The target was a DinB-like domain-containing protein from Comamonadaceae.

Target sequence: MVPDARTRIAIGTHETHLITEFLRGGVREWMLDIGTQALGEGPFRREPPTPLELENAIEHVENAVMPLLRQMPPGSQLVTADAPARELHRLVHEREAHGALLLIDDIEQVFNQLVAVSLGRPAASAGLPVRAEFAAYVLILRETMHHLGFASLTLLPVSSR

Starting binder sequence: SDVIQDLREEVAEAPDDDERRWPFLLGFAEALLVQVEAKDGPEAERMRRELRAIIERIEERLERSQ

Computed backbone of the complex, before any changes:
Amino acid sequence: MVPDARTRIAIGTHETHLITEFLRGGVREWMLDIGTQALGEGPFRREPPTPLELENAIEHVENAVMPLLRQMPPGSQLVTADAPARELHRLVHEREAHGALLLIDDIEQVFNQLVAVSLGRPAASAGLPVRAEFAAYVLILRETMHHLGFASLTLLPVSSR
Amino acid sequence: SDVIQDLREEVAEAPDDDERRWPFLLGFAEALLVQVEAKDGPEAERMRRELRAIIERIEERLERSQ
């Protein structure tokens, strides 16, 4: 199905903003009290985050997004201009960086690697940034897409206008 | 298919001086083109052609506003 609305997500340090614009006109906005430094108990304290930190953050993000389930239109195009999403895209599509599309499966794969690192897999063997803020970004993005039913994320083109 | 026609209609109907509407339409069309570029088949090829034409028209309008 080809969507007739666009939802932009902006994941900040202390808030996440979702703005849905319908092709035919109309705007809906949501501001969530979650961010890369606002995961319930504050920012992640370890690099990489511990399994307990990940579990707590997952619950916090889930609780923040659940009220939107009844309010958001199904099937809108999810887009972002967030810089960490560009970093994530480069990690997923390293040598074949075509387009600007991330599938939920791509994001899930990276998230699963972050979980494995938190359980003891050496971060270097996964080829992932160990920065707590990057892990928080991926967690928020994955939980939001999962719970709100977004199958993909499109990066806004910066150089193409 | 219905969304491309809707997009074409919105481009045709948008007021020339709507400074927020034109960048939105451009972004919408570009995002949709990205999603279609990953697909194969004659329908996808048609959608890409039509979206590129729509994007070009929007870009021409934006350049004239500059």
């Amino acid at each position: 199905m080809v969507p007739d609305a666009r939802t932009r997500i902006a994941i900040g340090t202390h808030e996440t903003h979702l703005i849905t614009e319908f092709l035919r006109g109309g705007v809906r906005e949501w501001m969530l009290d979650i961010g890369t430094q606002a995961l319930g108990e504050g920012p992640f304290r370890r690099e990489p985050p511990t399994p307990l930190e990940l579990e707590n953050a997952i619950e916090h993000v889930e609780n923040a997004v659940m009220p939107l389930l009844r309010q958001m239109p199904p099937g809108s195009q999810l887009v972002t201009a967030d810089a960490p999403a560009r970093e994530l895209h480069r990690l997923v599509h390293e040598r074949e960086a075509h387009g600007a599309l991330l599938l939920i499966d791509d994001i899930e794969q990276v998230f699963n690697q972050l979980v494995a690192v938190s359980l003891g897999r050496p971060a270097a063997s996964a080829g992932l940034p160990v920065r707590a803020e990057f892990a928080a970004y991926v967690l928020i993005l994955r939980e939001t897409m999962h719970h709100l039913g977004f199958a993909s994320l499109t990066l806004l083109p910066v150089s193409s206008r | 298919s219905d969304v491309i026609q809707d997009l074409r209609e919105e481009v045709a109907e948008a007021p020339d001086d709507d400074e927020r509407r034109w960048p939105f339409l451009l972004g919408f069309a570009e995002a949709l083109l990205v999603q279609v570029e990953a697909k194969d088949g004659p329908e996808a090829e048609r959608m890409r052609r039509e979206l590129r034409a729509i994007i070009e028209r929007i870009e021409e309008r934006l350049e004239r506003s500059q």

All structures and outcomes described here were predicted by computation, and none was measured.

The first step, Phe28Asn in the binder, was expected to lower affinity for the target sharply. From the binder's second helix, Phe28 had rested against the target's Asp4, Ala5, Arg6 and Leu23. With asparagine there, the binder had no reliable modelled placement. A small polar amide presumably could not replace a broad, nonpolar ring, and the starting sequence remained the working design.

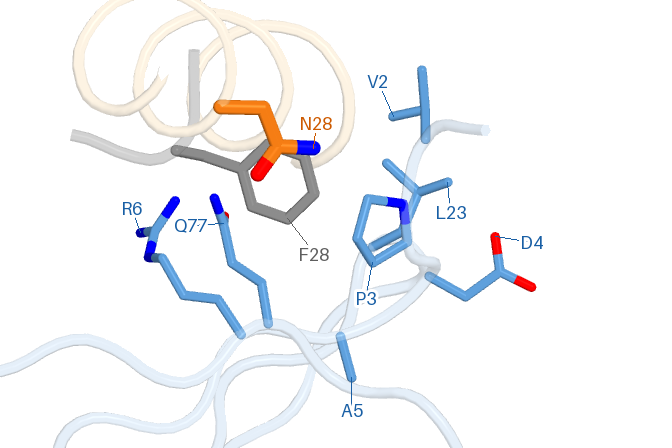
Binder mutation Phe28Asn, with the old side chain in gray, the new one in orange and target residues, including Asp4, Ala5, Arg6 and Leu23, in blue. These views use one predicted model apiece and draw its polar contacts as dashes; a bond that most other predictions lack is treated as absent in the text.

When the binder underwent Ala31Ser, its complex with the target was predicted to form more readily. Ala31, on the second helix, had leaned on the target's Thr154, whereas serine lightly brushed that residue and the target's Arg6, Gln77, Val79 and Leu156. A small hydroxyl may have suited this partly polar strand surface, although such faint contacts did not clearly explain the gain. Ser31 entered the working design.

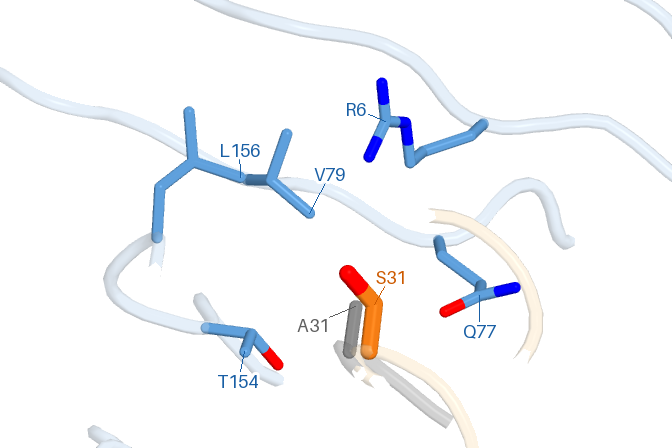
Ala31Ser beside the target's Arg6, Gln77, Val79, Thr154 and Leu156.

With Asp6Pro and Val34Glu, the computed interface was likely worse than that of the working design. Proline gave up the salt bridge from binder Asp6 to target Arg24 and, lacking a backbone amide hydrogen, may have strained the first helix. Glu34 kept valine's contacts with the target's Ala100 and Thr154, reached Gly99 and hydrogen bonded to the Ala100 backbone. Binder Gln35 also gained a hydrogen bond to target Gln77. Despite these new bonds, the pair was dropped.

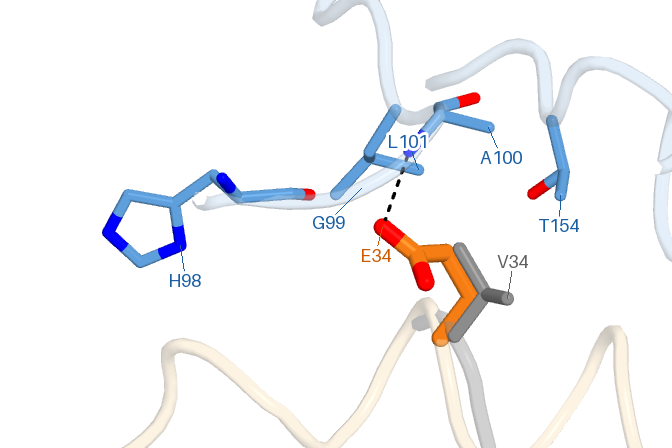
Val34Glu with the target's Gly99, Ala100, Leu101 and Thr154.

The prediction for Val34Ile was that it left binding about unchanged. Isoleucine lay against the target's Ala100 and Thr154 just as valine had. Both side chains are branched and nonpolar, and the extra carbon apparently added little. The working design kept Val34.

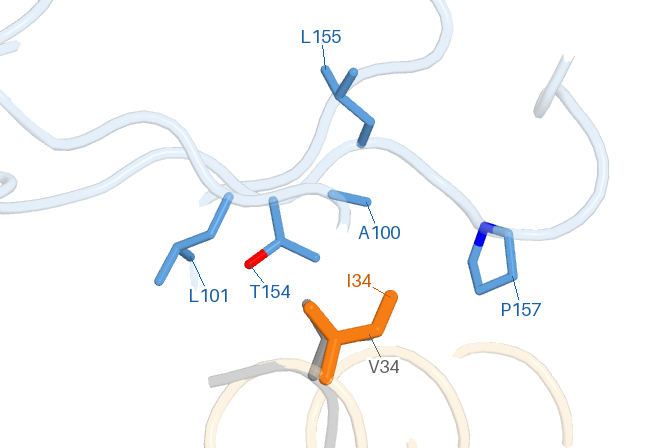
Val34Ile near the target's Ala100, Leu101 and Thr154.

Carrying Asp6Gln, Glu10Asp and Phe24Arg, the binder was predicted to be far weaker than the working design. Its Asp6 and Glu10 had both formed salt bridges with target Arg24, while Phe24 had covered the target's Glu21, Phe22 and Leu23. The variant had no dependable bound position. Neutralizing one acid, shortening another and replacing a ring with a positive charge could each have hurt, and none was retained.

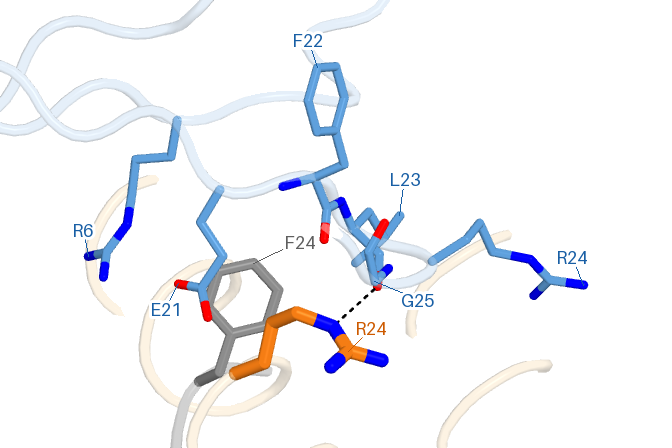
Phe24Arg alongside the target's Glu21, Phe22, Leu23 and Arg24.

The binder was next altered by Gln35Tyr and Ala38Val, and its modelled grip on the target loosened. Gln35 had only grazed the target's Gln77, Leu101, Ser152 and Thr154. Tyrosine instead lay on target Pro3, while Val38 pressed more fully on Leu101 than alanine had. The hydrogen bond to target Gln77 moved from the backbone of binder Leu32 to that of Ser31, suggesting that the added bulk nudged the helix. Both mutations were discarded.

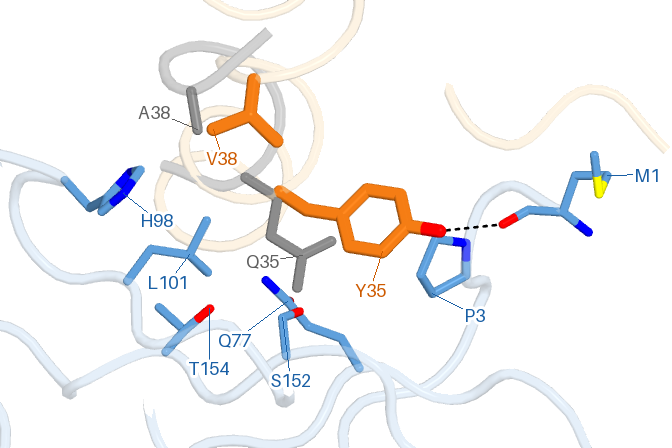
Gln35Tyr and Ala38Val among the target's Pro3, Gln77, Leu101 and Thr154.

Together, Asp2Lys, Arg21Glu and Gln35Thr were expected to reduce affinity greatly, and no convincing complex emerged. In the working design, Asp2 had no lasting target contact and Gln35 only light ones, but Arg21 hydrogen bonded to the backbone of target Leu23. Glutamate cannot donate such a bond, which made that change a plausible cause, though the step did not isolate it. The working design stood.

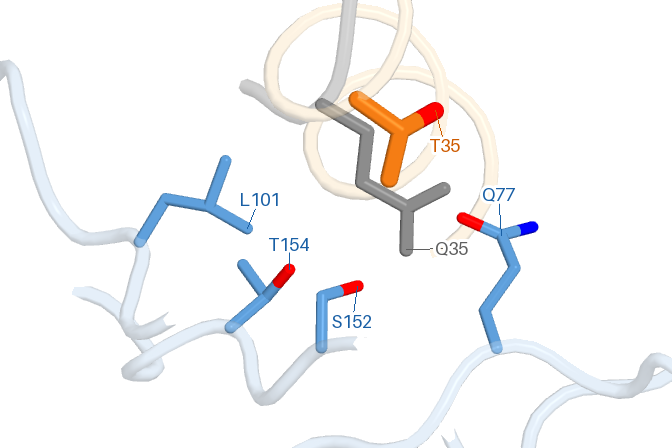
Gln35Thr with the target's Gln77, Leu101, Ser152 and Thr154.

After Leu25Phe and Phe28Thr, the complex was predicted to form much less readily. Binder Leu25 had merely skimmed target Leu23, whereas Phe28 had spanned that residue and the target's Asp4 to Arg6. The variant could not be placed with confidence and was set aside. As in the first step, losing the ring at position 28 may have been enough, and a new ring nearby did not compensate.

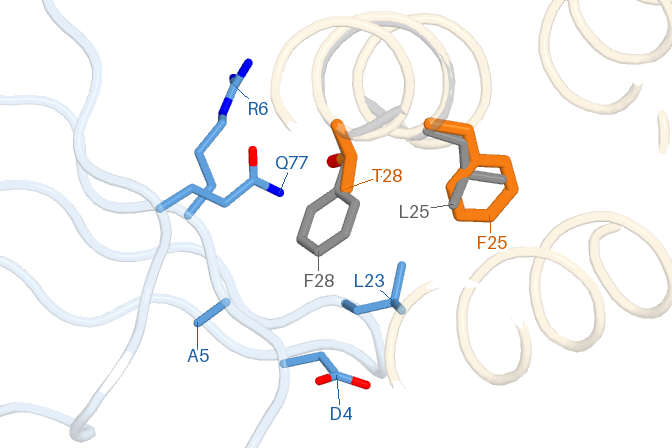
Phe28Thr and Leu25Phe, laid onto the earlier design's pose, with the target's Asp4, Ala5, Arg6 and Leu23.

For Val3Tyr and Phe24Tyr, the predicted interface was likely far worse than the working design's. Binder Val3 had sat against target Asp4, and Phe24 against the target's Glu21 to Leu23, but the new arrangement was too uncertain to read. Either the bulk at position 3 or the hydroxyl at position 24 may have fitted poorly, since burying a hydroxyl without a partner is costly. Neither tyrosine was kept.

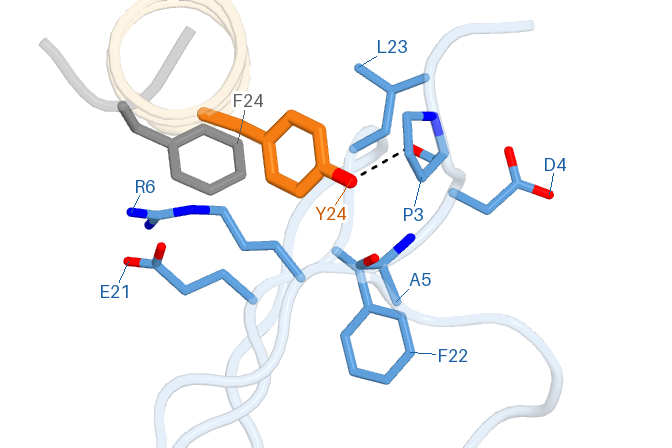
Phe24Tyr near the target's Arg6, Glu21, Phe22 and Leu23.

The expectation for Arg21Ile with Leu32Thr was that they weakened binding severely. Binder Arg21 had hydrogen bonded to the backbone of target Leu23, and the backbone of binder Leu32 to target Gln77. No trustworthy pose remained. Isoleucine cannot supply arginine's bond, and both new residues branch close to the backbone, which may have made the second helix less stable. The pair was rejected.

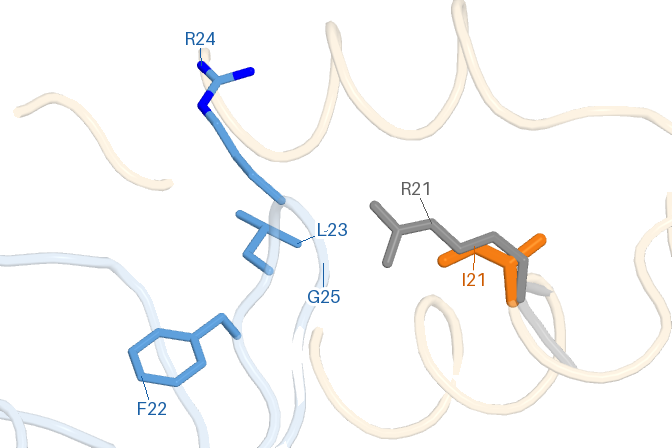
Arg21Ile, superimposed on the earlier design's pose, beside the target's Phe22, Leu23, Arg24 and Gly25.

Bearing Arg21Trp and Phe24Asn, the binder was modelled as much weaker than the working design, with no settled position on the target. Both original residues had engaged target Leu23, the arginine through a hydrogen bond and the phenylalanine through packing that extended to Glu21 and Phe22. The step probably removed two holds on one short stretch, and it was not carried forward.

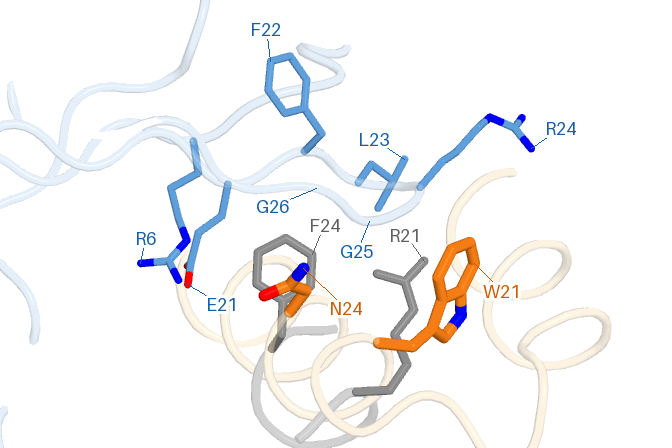
Phe24Asn and Arg21Trp with the target's Glu21, Phe22, Leu23 and Arg24.

Arg21Phe and Leu25Trp then altered the binder, and its predicted grip slackened greatly. The hydrogen bond from Arg21 and the light touch from Leu25 had both involved target Leu23, and the two aromatic replacements gave no credible complex. They were left out. Every variant lacking Arg21 had fared badly, which suggested that it mattered, although each had also carried other mutations.

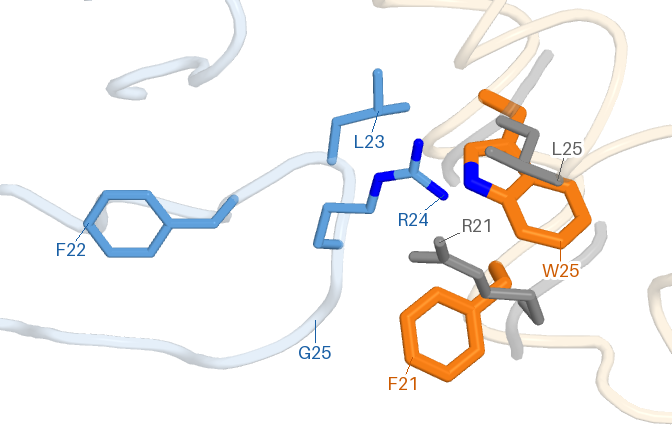
Arg21Phe and Leu25Trp beside the target's Phe22, Leu23, Arg24 and Gly25.

The combination of Asp6Phe, Phe24Leu and Val34Lys was expected to cut affinity steeply. It removed an acidic partner of target Arg24, replaced the ring lying on the target's Glu21 to Leu23, and put a charge where valine had met the target's Ala100 and Thr154. With three contact sites changed and no reliable structure to inspect, the loss could not be assigned. The working design was unchanged.

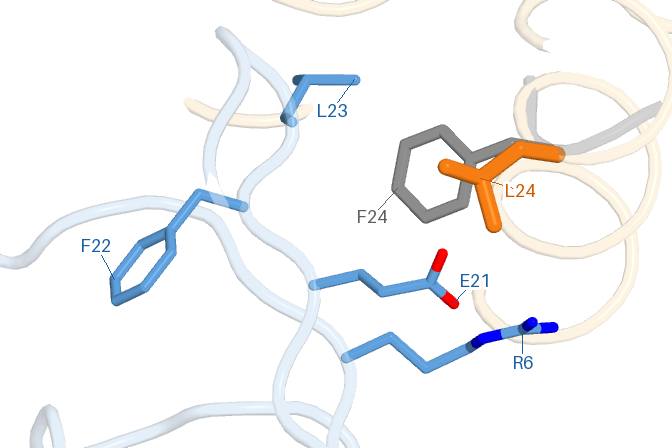
Phe24Leu, overlaid on the earlier design's pose, with the target's Arg6, Glu21, Phe22 and Leu23.

Once the binder underwent Phe28Trp and Leu32Gly, the complex was computed to form far less readily, and its geometry was unresolved. Tryptophan may have been too large for phenylalanine's place against the target's Asp4, Ala5, Arg6 and Leu23. Glycine could in principle preserve the backbone hydrogen bond to target Gln77, but its flexibility tends to destabilize helices. Neither mutation was adopted.

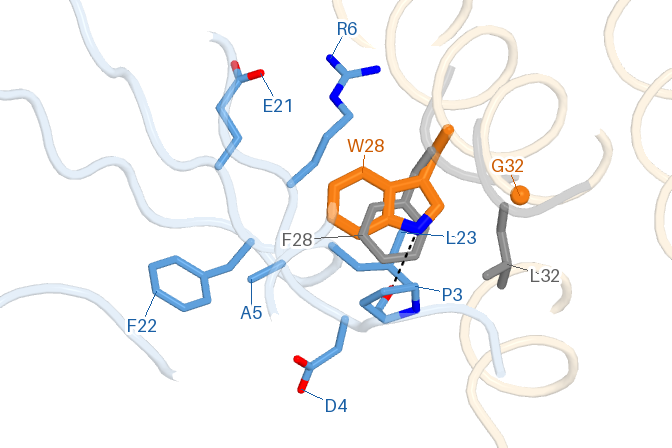
Phe28Trp and Leu32Gly near the target's Pro3, Asp4, Ala5, Arg6 and Leu23.

With Phe28Tyr alone, the modelled interface was likely worse than that of the working design. The ring traded its contacts with the target's Asp4, Ala5, Arg6 and Leu23 for Val2 and Pro3, and the binder shifted. Its Asp6 stopped packing against target Arg24 and engaged target Met1, while its Arg21 settled against target Leu23. The original site apparently accommodated even one added hydroxyl poorly, so Phe28 stayed.

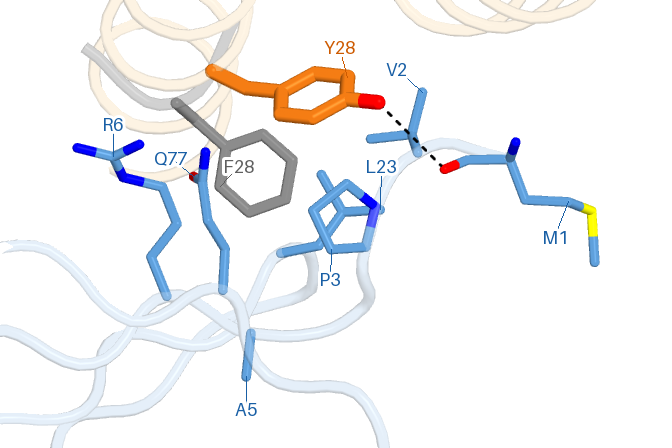
Phe28Tyr among the target's Val2, Pro3, Ala5, Arg6 and Leu23.

The prediction for Glu10Val was that it strengthened binding. On the first helix, valine kept glutamate's packing against the target's Leu23 and Arg24 but gave up the salt bridge to Arg24. Elsewhere, binder Asp6 came to rest on target Asp4, and binder Gln35 hydrogen bonded to target Gln77. This salt bridge seemed dispensable, perhaps because Asp6 still paired with the arginine and a nonpolar side chain suited Leu23. Val10 joined the working design.

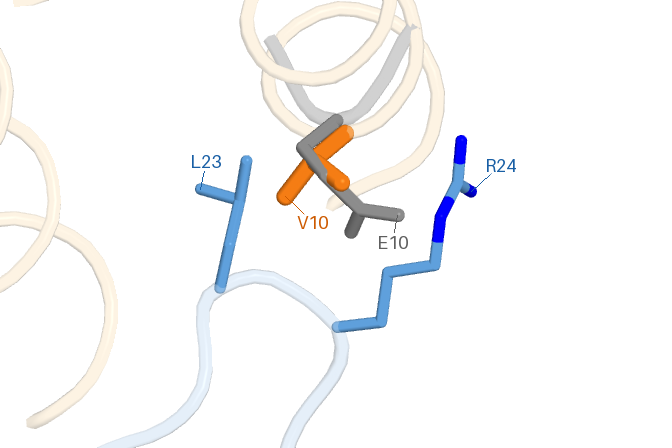
Glu10Val beside the target's Leu23 and Arg24.

Carrying Val10Glu, Gly27Ser and Gln35Leu, the binder was predicted to be stronger than the working design. Glu10 restored the salt bridge to target Arg24. Where glycine had scarcely reached target Arg6, Ser27 hydrogen bonded to it through both side chain and backbone. Leu35 exchanged glutamine's hydrogen bond to target Gln77 for packing against that residue and target Pro3. Binder Ser31 also gained hydrogen bonds to the target's Arg6 and Gln77, although binder Phe24 lost its packing on target Phe22.

All three mutations were carried forward. Because Val10Glu reversed a favorable change, the gain more plausibly came from Ser27, Leu35 or both, but their contributions were not separated.

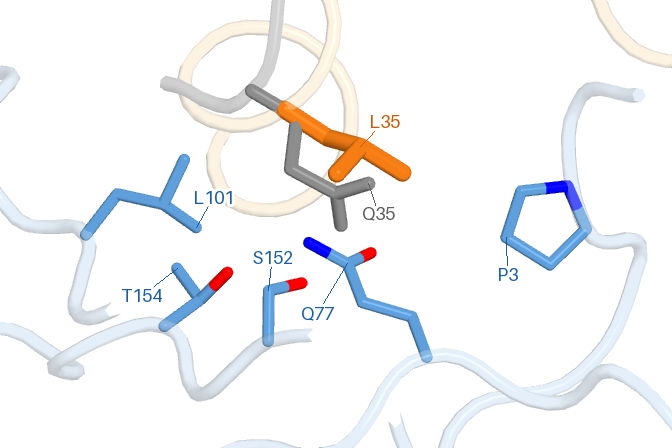
Gln35Leu with the target's Pro3, Gln77, Leu101, Ser152 and Thr154.

The binder was then changed by Phe28Asn, Ser31Ile and Leu32Ser, and its computed grip became far looser. The step removed the ring lying on the target's Asp4 to Arg6 and Leu23, the hydroxyl bonded to Arg6, and a leucine that by now rested on the target's Val2 and Pro3. No dependable placement was found. Phe28Asn had been very damaging alone, so the result said little about its companions. All three were dropped.

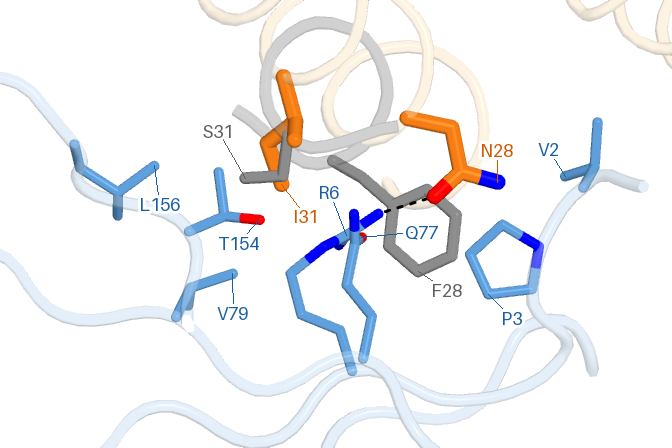
Phe28Asn and Ser31Ile near the target's Pro3, Arg6, Gln77, Val79 and Thr154.

Val3Thr and Leu32Ala in the binder were expected to raise affinity for the target. Threonine, similar to valine in shape, preserved the packing against the target's Val2, Pro3 and Asp4 and added a hydrogen bond to the Val2 backbone. Ala32 gave up leucine's packing and only brushed the target's Val2 and Gln77, while binder Ile4 gained a contact with Val2. The new bond, the extra room or both may have helped the target's N-terminal residues settle against the first helix. Both mutations were kept.

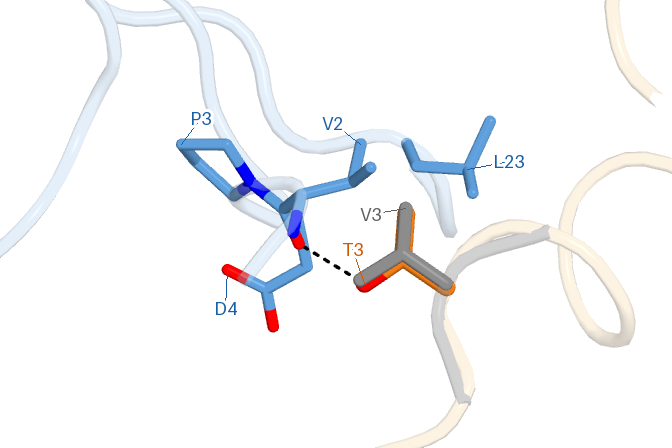
Val3Thr alongside the target's Val2, Pro3, Asp4 and Leu23.

The best design overall carried Val3Thr, Gly27Ser, Ala31Ser, Leu32Ala and Gln35Leu. It was predicted to bind far better than the starting design, with a confidently modelled interface.

Final binder sequence: SDTIQDLREEVAEAPDDDERRWPFLLSFAESALVLVEAKDGPEAERMRRELRAIIERIEERLERSQ

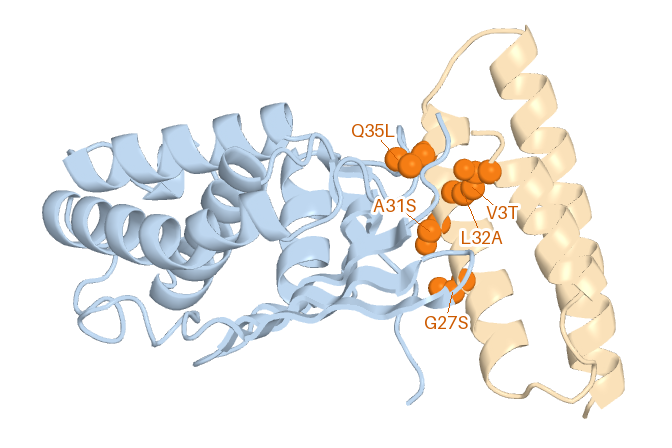
The whole final complex, with the target in pale blue, the binder in pale orange and the side chains that differ from the start as orange spheres.

Against this target, the predictions favored a binder with phenylalanines at positions 24 and 28, both lying against target Leu23. The evidence was firmest at 28, where even tyrosine was worse, since position 24 was only changed alongside other mutations. Around these rings, the favored design offered hydrogen bonds: Arg21 to the target's Leu23 backbone, Thr3 to its Val2 backbone, and small serines at 27 and 31 to its Arg6. Acids at binder positions 6, 9 and 10 paired with target Arg24, although valine at 10 did better when tested alone.

Further along the second helix, the predictions favored modest nonpolar side chains: valine or isoleucine at 34 and, as parts of combined steps, alanine at 32 and leucine at 35. They disfavored every variant that replaced Arg21, Phe24 or Phe28, as well as the combinations that put proline or glycine into a helix or enlarged positions 35 and 38 together.